The binder covered a mostly helical surface of an anti-sigma factor antagonist from Verrucomicrobiota, where leucines, valines and threonines lay among lysine and arginine side chains. All structures and binding outcomes described here were computed, not measured.

Target sequence: MTLTPTAHLTAPAELCAATARQWRDRLDHEIKAEHEEVCIDLSKTRFIDSSGLGVLLTLNKNLRSRGVSLKLLNPSTAVCQLIELTRLHRVFEIIHD

Starting minibinder, 88 residues: NNEDEEEEVIAELLSLKIELLMNRIRFTRGGSSKVSRKSADKVIKRALKVGEKVAKEHDDDDIISFLLDVMFEYVRLLRRFIRKAAKQ

In silico complex, binder last:
């Protein structure tokens, strides 16, 4: 999809306080001004806490201000449950495939 | 910088929402002891204090306002549950 201005990143196994800075740095490096869509693959993410959710929500907020879509791909049942319990399921676009 | 500070505020609000939810779950499972009530009261006080400060500092932020609304709703639900447990 070299003709599609989509950034695709695979999230780490743990999105938490200990990994948040490195993950944020990757997002800042990989997402460019010309991208119109960002896809975060959560299929390998086994654990997420409030810090990890905070990074994703901050990313969503920043991308939304630019008119760029964010899609969360294939979160685990546990990650989906946390998103729903915190009422973020209506904030994030979640894609299962 | 401002982006890093905002992310920390968002993470703190999310952490408080989860902690409030976990305290309510403990009461649902019959953990209504003096220790459980003191723990729930402590997190409520912290959530109200943090929420008041954040509301003043970030009053124009749509995402932070949404998080505050949900967190305050969770405070109200936990208080209601504590009051119901105290009547038994």
């Amino acid at each position: 999809m070299t003709l599609t201005p989509t950034a695709h990143l695979t999230a780490p196994a743990e999105l938490c306080a200990a990994t948040a800075r490195q993950w944020r740095d990757r997002l800042d490096h990989e997402i460019k001004a010309e991208h119109e869509e960002v896809c975060i693959d959560l299929s390998k993410t086994r654990f997420i806490d409030s810090s990890g959710l905070g990074v994703l929500l901050t990313l969503n907020k920043n991308l939304r201000s630019r008119g760029v879509s964010l899609k969360l791909l294939n979160p685990s049942t546990a990650v989906c449950q946390l998103i729903e319990l915190t009422r973020l399921h209506r904030v994030f676009e979640i894609i299962h495939d | 910088n401002n982006e890093d500070e905002e992310e920390e505020v968002i993470a703190e609000l999310l952490s408080l929402k989860i902690e409030l939810l976990m305290n309510r779950i403990r009461f649902t499972r019959g953990g209504s002891s003096k220790v459980s009530r003191k723990s729930a009261d402590k997190v409520i006080k912290r959530a109200l204090k943090v929420g008041e400060k954040v509301a003043k500092e970030h009053d124009d932020d749509d995402i932070i306002s949404f998080l505050l609304d949900v967190m305050f709703e969770y405070v109200r639900l936990l208080r209601r549950f504590i009051r119901k447990a105290a009547k038994q």

The starting design met this surface mainly with helices 1 and 3. Its Ile10, Ile63 and Leu67 gathered around target Leu57, while its Glu6, Glu7 and Glu73 paired with target Lys61, Arg24 and Arg87, respectively. Each round edited the binder and was compared with the parent, the best design up to that point.

Carrying Leu14Phe and Asp61Arg, the binder in round 1 was predicted to bind far more weakly than the parent, and had no reliable pose. Leu14 in helix 1 had rested against target Ser50 and Leu53, and the loop residue Asp61 had paired with target Lys61. A bulky ring could have crowded the first site, and arginine could have repelled the lysine.

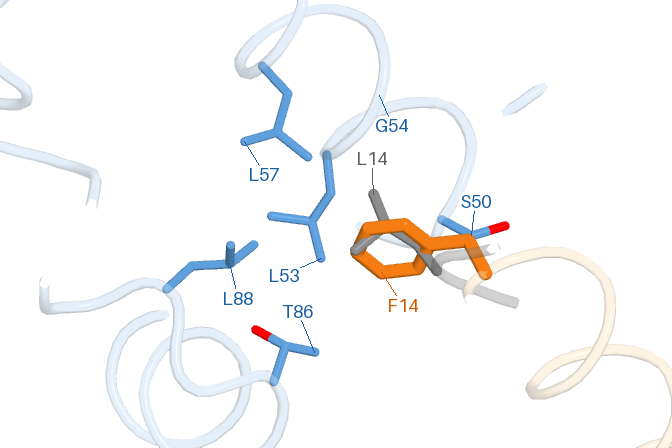
Leu14Phe near target Ser50, Leu53 and Leu57, with the old side chain in gray, the new one in orange and target residues in blue. These views use one predicted model apiece and draw its polar contacts as dashes; the text counts only contacts that most of the models share.

For Val70Ser in round 2, the prediction was an improvement. Valine in helix 3 had leaned on target Arg87, whereas serine made no lasting contact. A small polar group may have suited that charged neighbor better. This design became the parent.

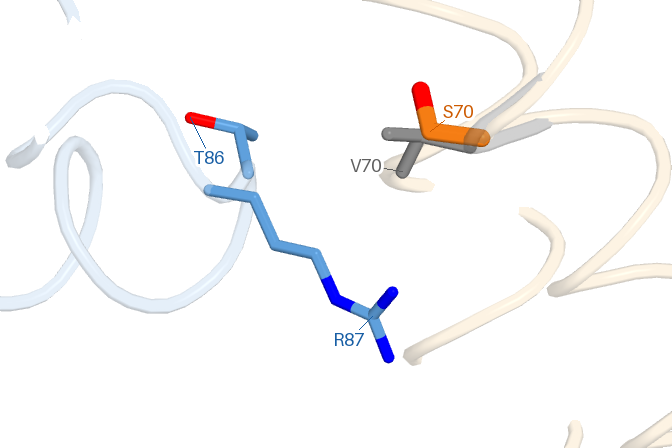
Val70Ser beside target Thr86 and Arg87.

The predicted outcome for Glu6Gln with Leu14Phe in round 3 was a large loss, with no dependable pose. Glutamine removed the helix 1 charge that had paired with target Lys61. Phe14 had now appeared in two such losses, which made it suspect, although it was never tested alone.

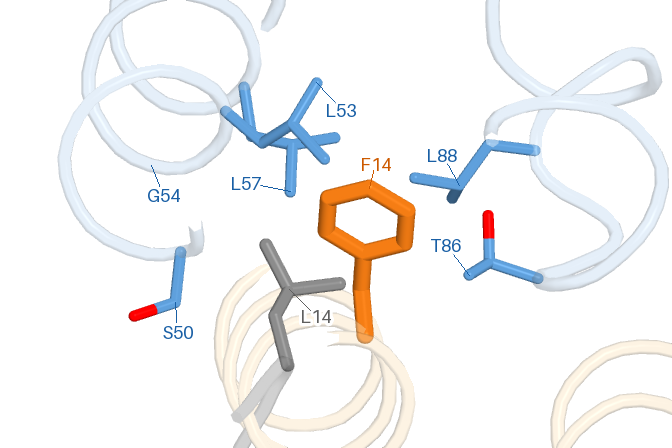
Leu14Phe among target Ser50, Leu53, Thr86 and Leu88.

After Asp69Asn in round 4, predicted affinity was essentially unchanged. Neither side chain at this helix 3 position held a contact with the target, so the charge seemed dispensable. The parent was kept.

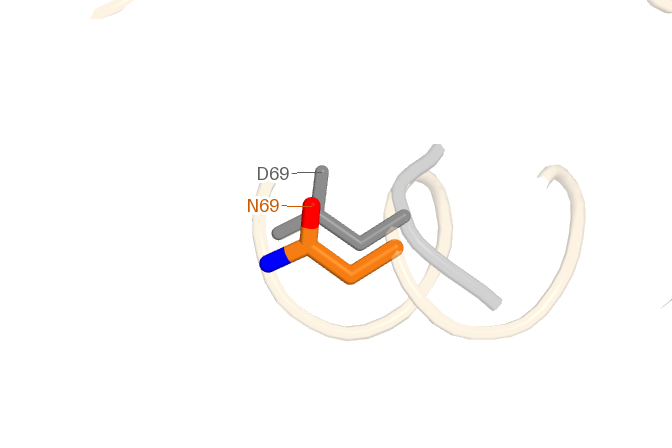
Asp69Asn, with no target residue close enough to draw.

Round 5 evaluated Glu3Tyr and Ile63Lys. This binder was expected to bind much more weakly, and its placement was uncertain. Glu3 in helix 1 had hydrogen-bonded to target Asn62, and Ile63 in helix 3 had packed against target Leu57 and Lys61. A positive charge beside a leucine and another lysine was a plausible cause, though Tyr3 could have contributed.

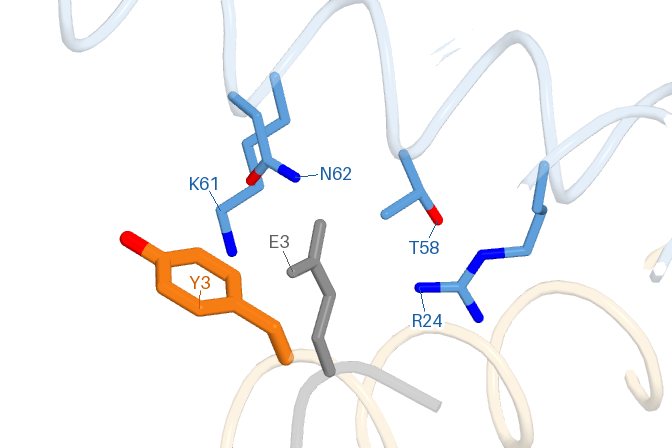
Glu3Tyr near target Thr58, Lys61 and Asn62.

With Glu7Asp and Leu77Ile in round 6, modelled binding was severely impaired. The shorter Asp7 in helix 1 kept the salt bridge to target Arg24 but traded packing on Val55 for packing and a hydrogen bond at Thr58. In helix 3, Ile77 lost leucine's glancing contact with target Arg87. These modest shifts did not readily explain so large a drop.

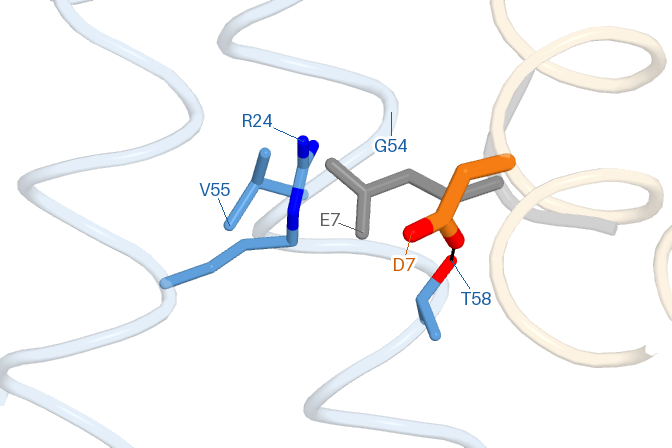
Glu7Asp near target Arg24, Val55 and Thr58.

Glu3Met and Glu73Ser, in round 7, amounted to a neutral change in the prediction. Methionine replaced the hydrogen bond to target Asn62 with packing, and serine gave up what in this parent was only a faint touch on target Arg87. Neither glutamate appeared essential, and the parent stayed.

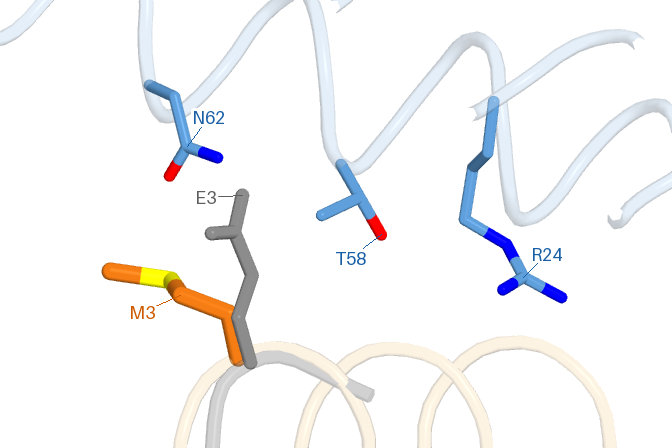
Glu3Met near target Thr58 and Asn62.

For Ser39Arg and Tyr74Ser in round 8, the computed outcome against the parent was a gain. Position 39 in helix 2 had no steady target contact before or after. Ser74 in helix 3 gave up tyrosine's packing on target Arg87 and its hydrogen bond to the target's Leu85 backbone. Binder Lys17 also lost its bond to the backbone of target Thr86. The contacts left the gain unexplained, and both edits were carried forward.

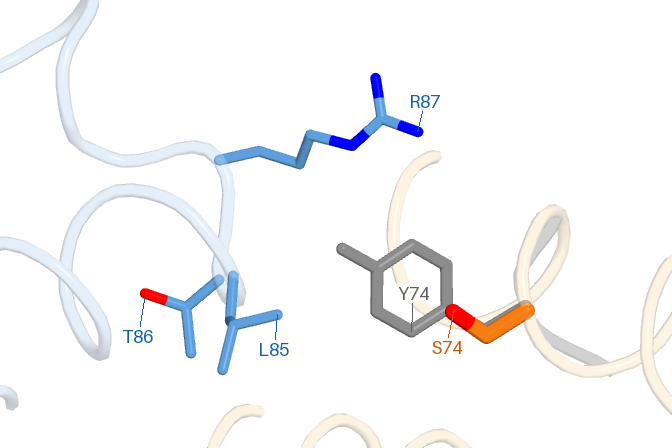
Tyr74Ser beside target Leu85, Thr86 and Arg87.

Following Ile18Gln and Asp62Trp in round 9, predicted affinity was sharply reduced. Ile18 in helix 1 had packed against target Leu82 and Thr86, but polar glutamine only grazed Leu82. In helix 3, tryptophan exchanged a salt bridge with target Arg64 for a slight brush with target Lys61. Either sacrifice could have accounted for the decline.

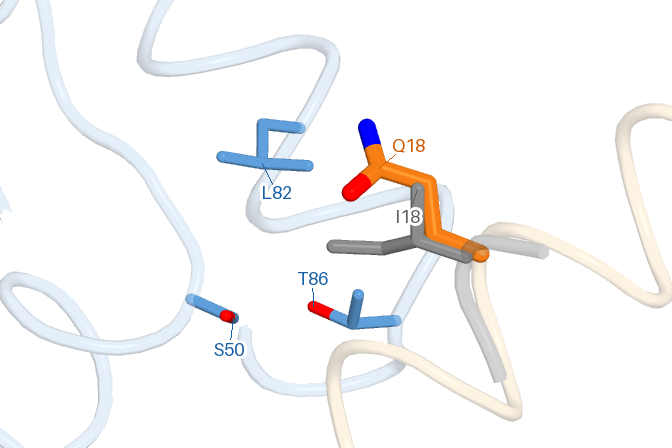
Ile18Gln near target Leu82 and Thr86.

Round 10 tested Phe66Pro, and the binder was predicted to bind far less strongly. The ring had lain against target Arg87 and Val91, and proline held neither. Binder Leu67 also lost target Leu57, and binder Glu73 lost its salt bridge to Arg87, although binder Lys17 regained its bond to the target backbone. Proline probably distorted helix 3 as well as removing the ring.

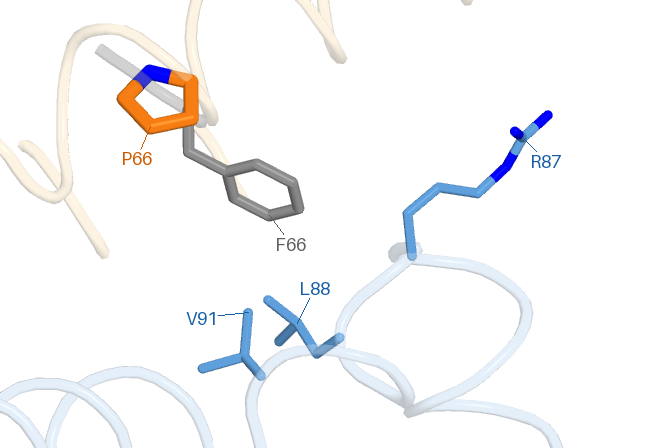
Phe66Pro near target Arg87, Leu88 and Val91.

Carrying His58Tyr and Leu77Glu, the round 11 design improved on the parent in predicted binding. Neither the loop position 58 nor the helix 3 position 77 contacted the target steadily, before or after. An effect on the binder's fold or overall charge was possible, but the contacts offered no explanation. Both edits entered the parent.

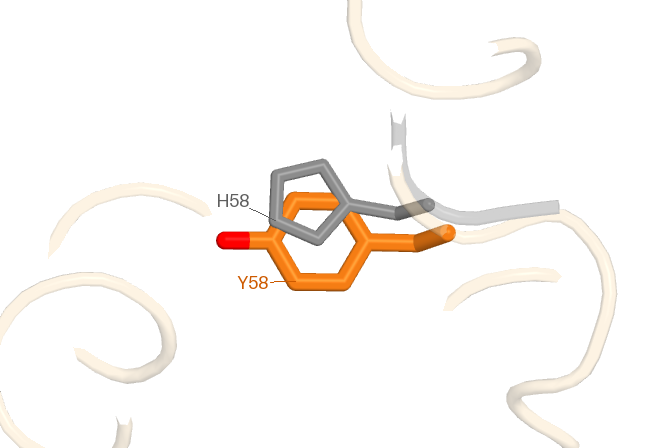
His58Tyr, with no target residue within drawing range.

In round 12, Ile10Met with Phe66Tyr came out as a predicted improvement. The longer, flexible Met10 in helix 1 kept target Leu57 and also reached Thr58 and Lys61. Tyr66 retained the ring's packing, added target Arg90 and hydrogen-bonded to the Arg87 backbone. Binder Glu7 gained packing on target Gly54 and a hydrogen bond to Thr58, while binder Ile63 slipped off Leu57. Broader coverage may have helped, and the pair was kept.

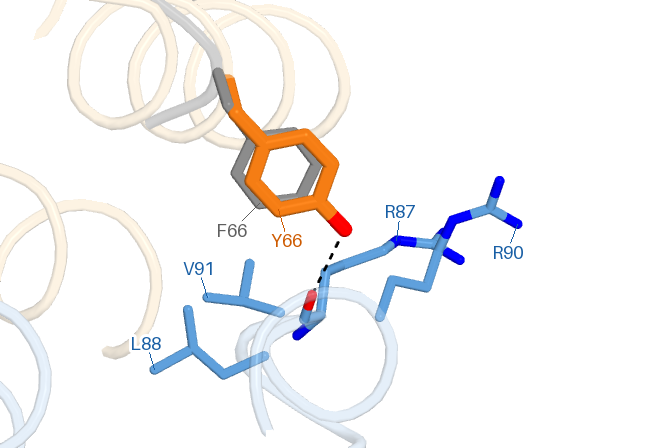
Phe66Tyr near target Arg87, Arg90 and Val91.

The modelled result of Lys17Asp in round 13 was a wash. Lysine in helix 1 had packed on target Thr86, close to the like charge of Arg87. Aspartate formed a salt bridge with that arginine, and binder Ser70 gained hydrogen bonds to Thr86 and Arg87, but binder Glu73 lost its own bridge. One acidic partner seemed simply to have replaced another, and the parent stood.

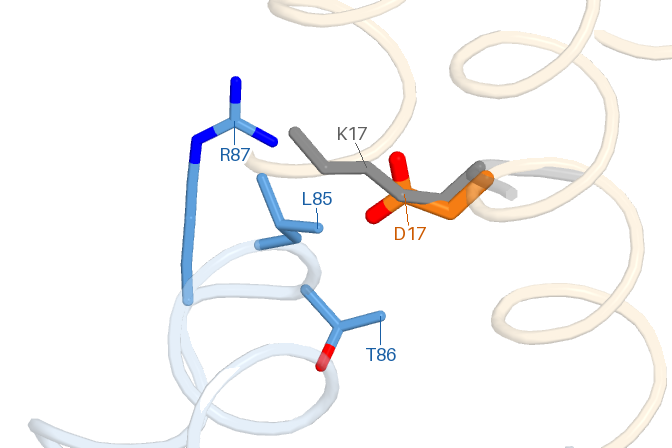
Lys17Asp beside target Thr86 and Arg87.

After Glu7His and Tyr66Pro in round 14, expected affinity fell steeply, and no trustworthy pose emerged. Glu7 had paired with target Arg24 and lain along Gly54, Val55 and Thr58, while Tyr66 had covered target Arg87, Arg90 and Val91. Proline at 66 had already been damaging alone, so histidine's share could not be judged.

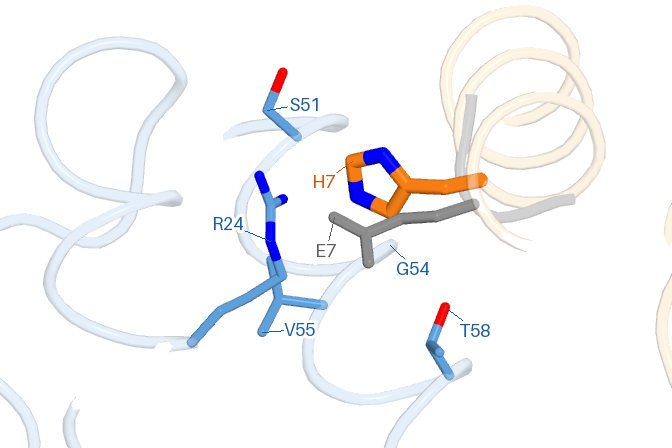
Glu7His near target Arg24, Gly54, Val55 and Thr58.

Round 15 evaluated Asp4Glu and Tyr66Phe, giving a binder predicted to bind about as strongly as the parent. Position 4 in helix 1 stayed clear of the target. Phe66 lost the backbone hydrogen bond but still packed on target Arg87, Arg90 and Val91, suggesting that the ring mattered more than the hydroxyl. Neither edit was retained.

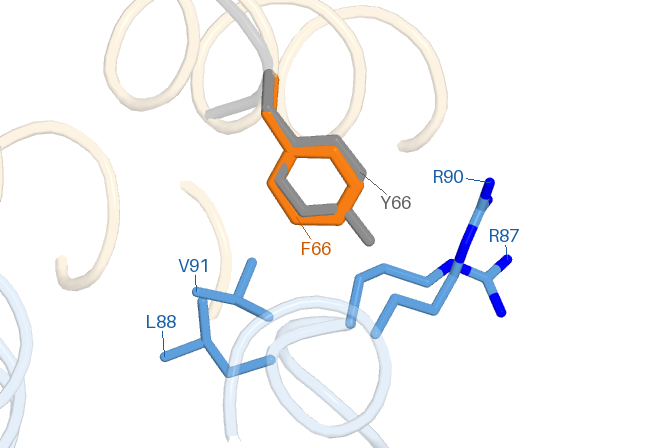
Tyr66Phe near target Arg87, Arg90 and Val91.

With Ala11Ile and Tyr66Phe in round 16, computed binding was effectively unchanged. Isoleucine in helix 1 packed against target Ser50 and Ser51, which alanine had only skimmed, and binder Ile63 picked up target Val91. Phe66 again lost only the hydrogen bond. Extra nonpolar bulk against polar serines apparently offered little, so the parent remained.

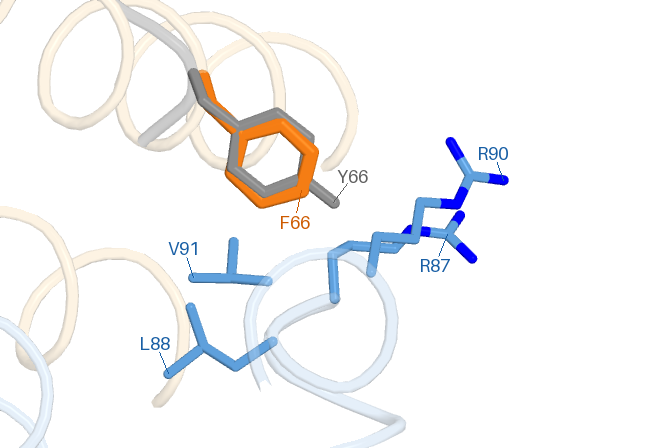
Tyr66Phe beside target Arg87, Leu88, Arg90 and Val91.

Ser33Thr in round 17 was predicted to be neutral. This loop position made no persistent target contact with either small hydroxyl side chain, and the edit was set aside.

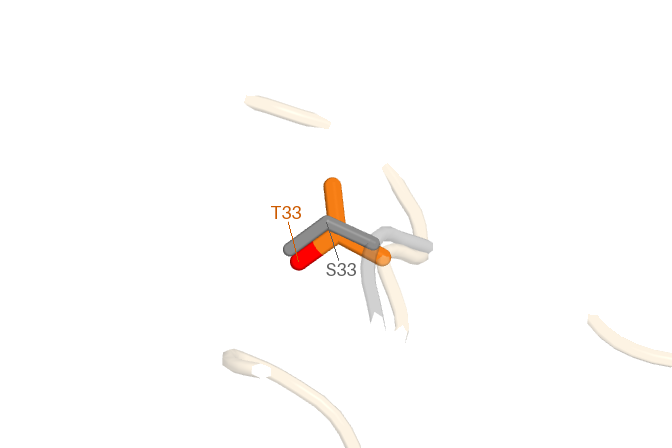
Ser33Thr, with no target residue near enough to show.

For Ser15Pro in round 18, the predicted outcome was a heavy loss, without a credible pose. Serine had made only marginal contact with target Ser50. Proline cannot donate a backbone hydrogen bond, so it probably disrupted helix 1 right beside binder Leu14.

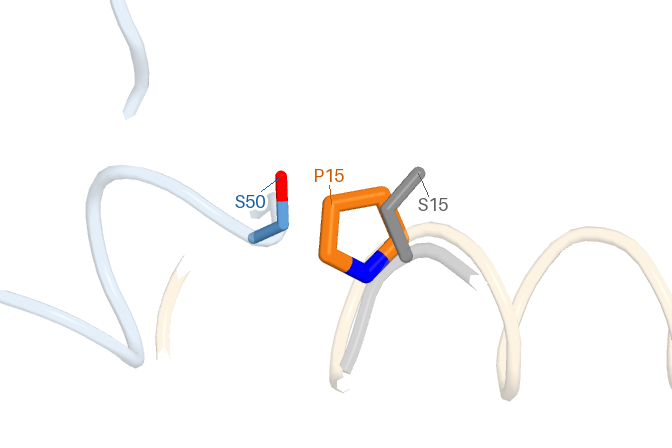
Ser15Pro next to target Ser50.

The best design overall was that of round 12, carrying Ile10Met, Ser39Arg, His58Tyr, Phe66Tyr, Val70Ser, Tyr74Ser and Leu77Glu. It had a confidently modelled interface and was predicted to bind far better than the starting design.

Final sequence: NNEDEEEEVMAELLSLKIELLMNRIRFTRGGSSKVSRKRADKVIKRALKVGEKVAKEYDDDDIISYLLDSMFESVRELRRFIRKAAKQ

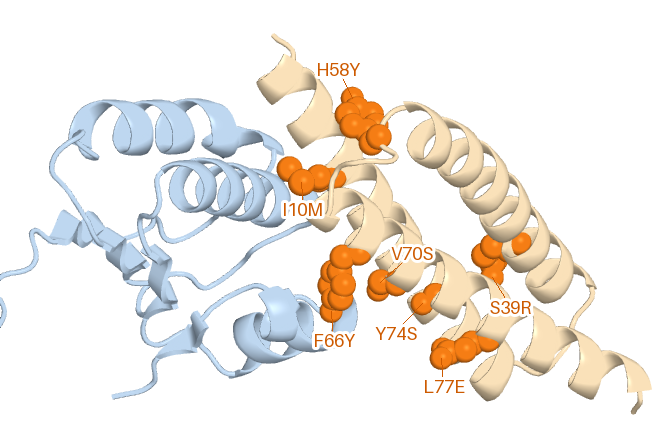
The final complex, with the target in pale blue, the binder in pale orange and side chains that differ from the start as orange spheres.

The predictions favored two intact helices presenting a nonpolar center to this target. On the binder, Met10 and Leu67 covered target Leu57, Leu14 lay against Leu53 and Leu88, Ile18 and Leu21 met Leu82 and Leu85, and Ile63 packed on Lys61. Position 66 called for an aromatic ring over target Arg87, Arg90 and Val91, with phenylalanine and tyrosine about equal. Around the edge, the best design kept acids facing the target's positive charges: Glu7 at Arg24, Glu6 and Asp61 at Lys61, Asp62 at Arg64 and Glu73 at Arg87. Serine was favored over valine at binder position 70, and another acid near Arg87 brought no net benefit.

The predictions argued against proline in either contacting helix. More tentatively, since these edits came in pairs, they disfavored phenylalanine at 14, polar or charged replacements at 18 and 63, shortening or replacing Glu7, and removing the acids at 6, 61 and 62.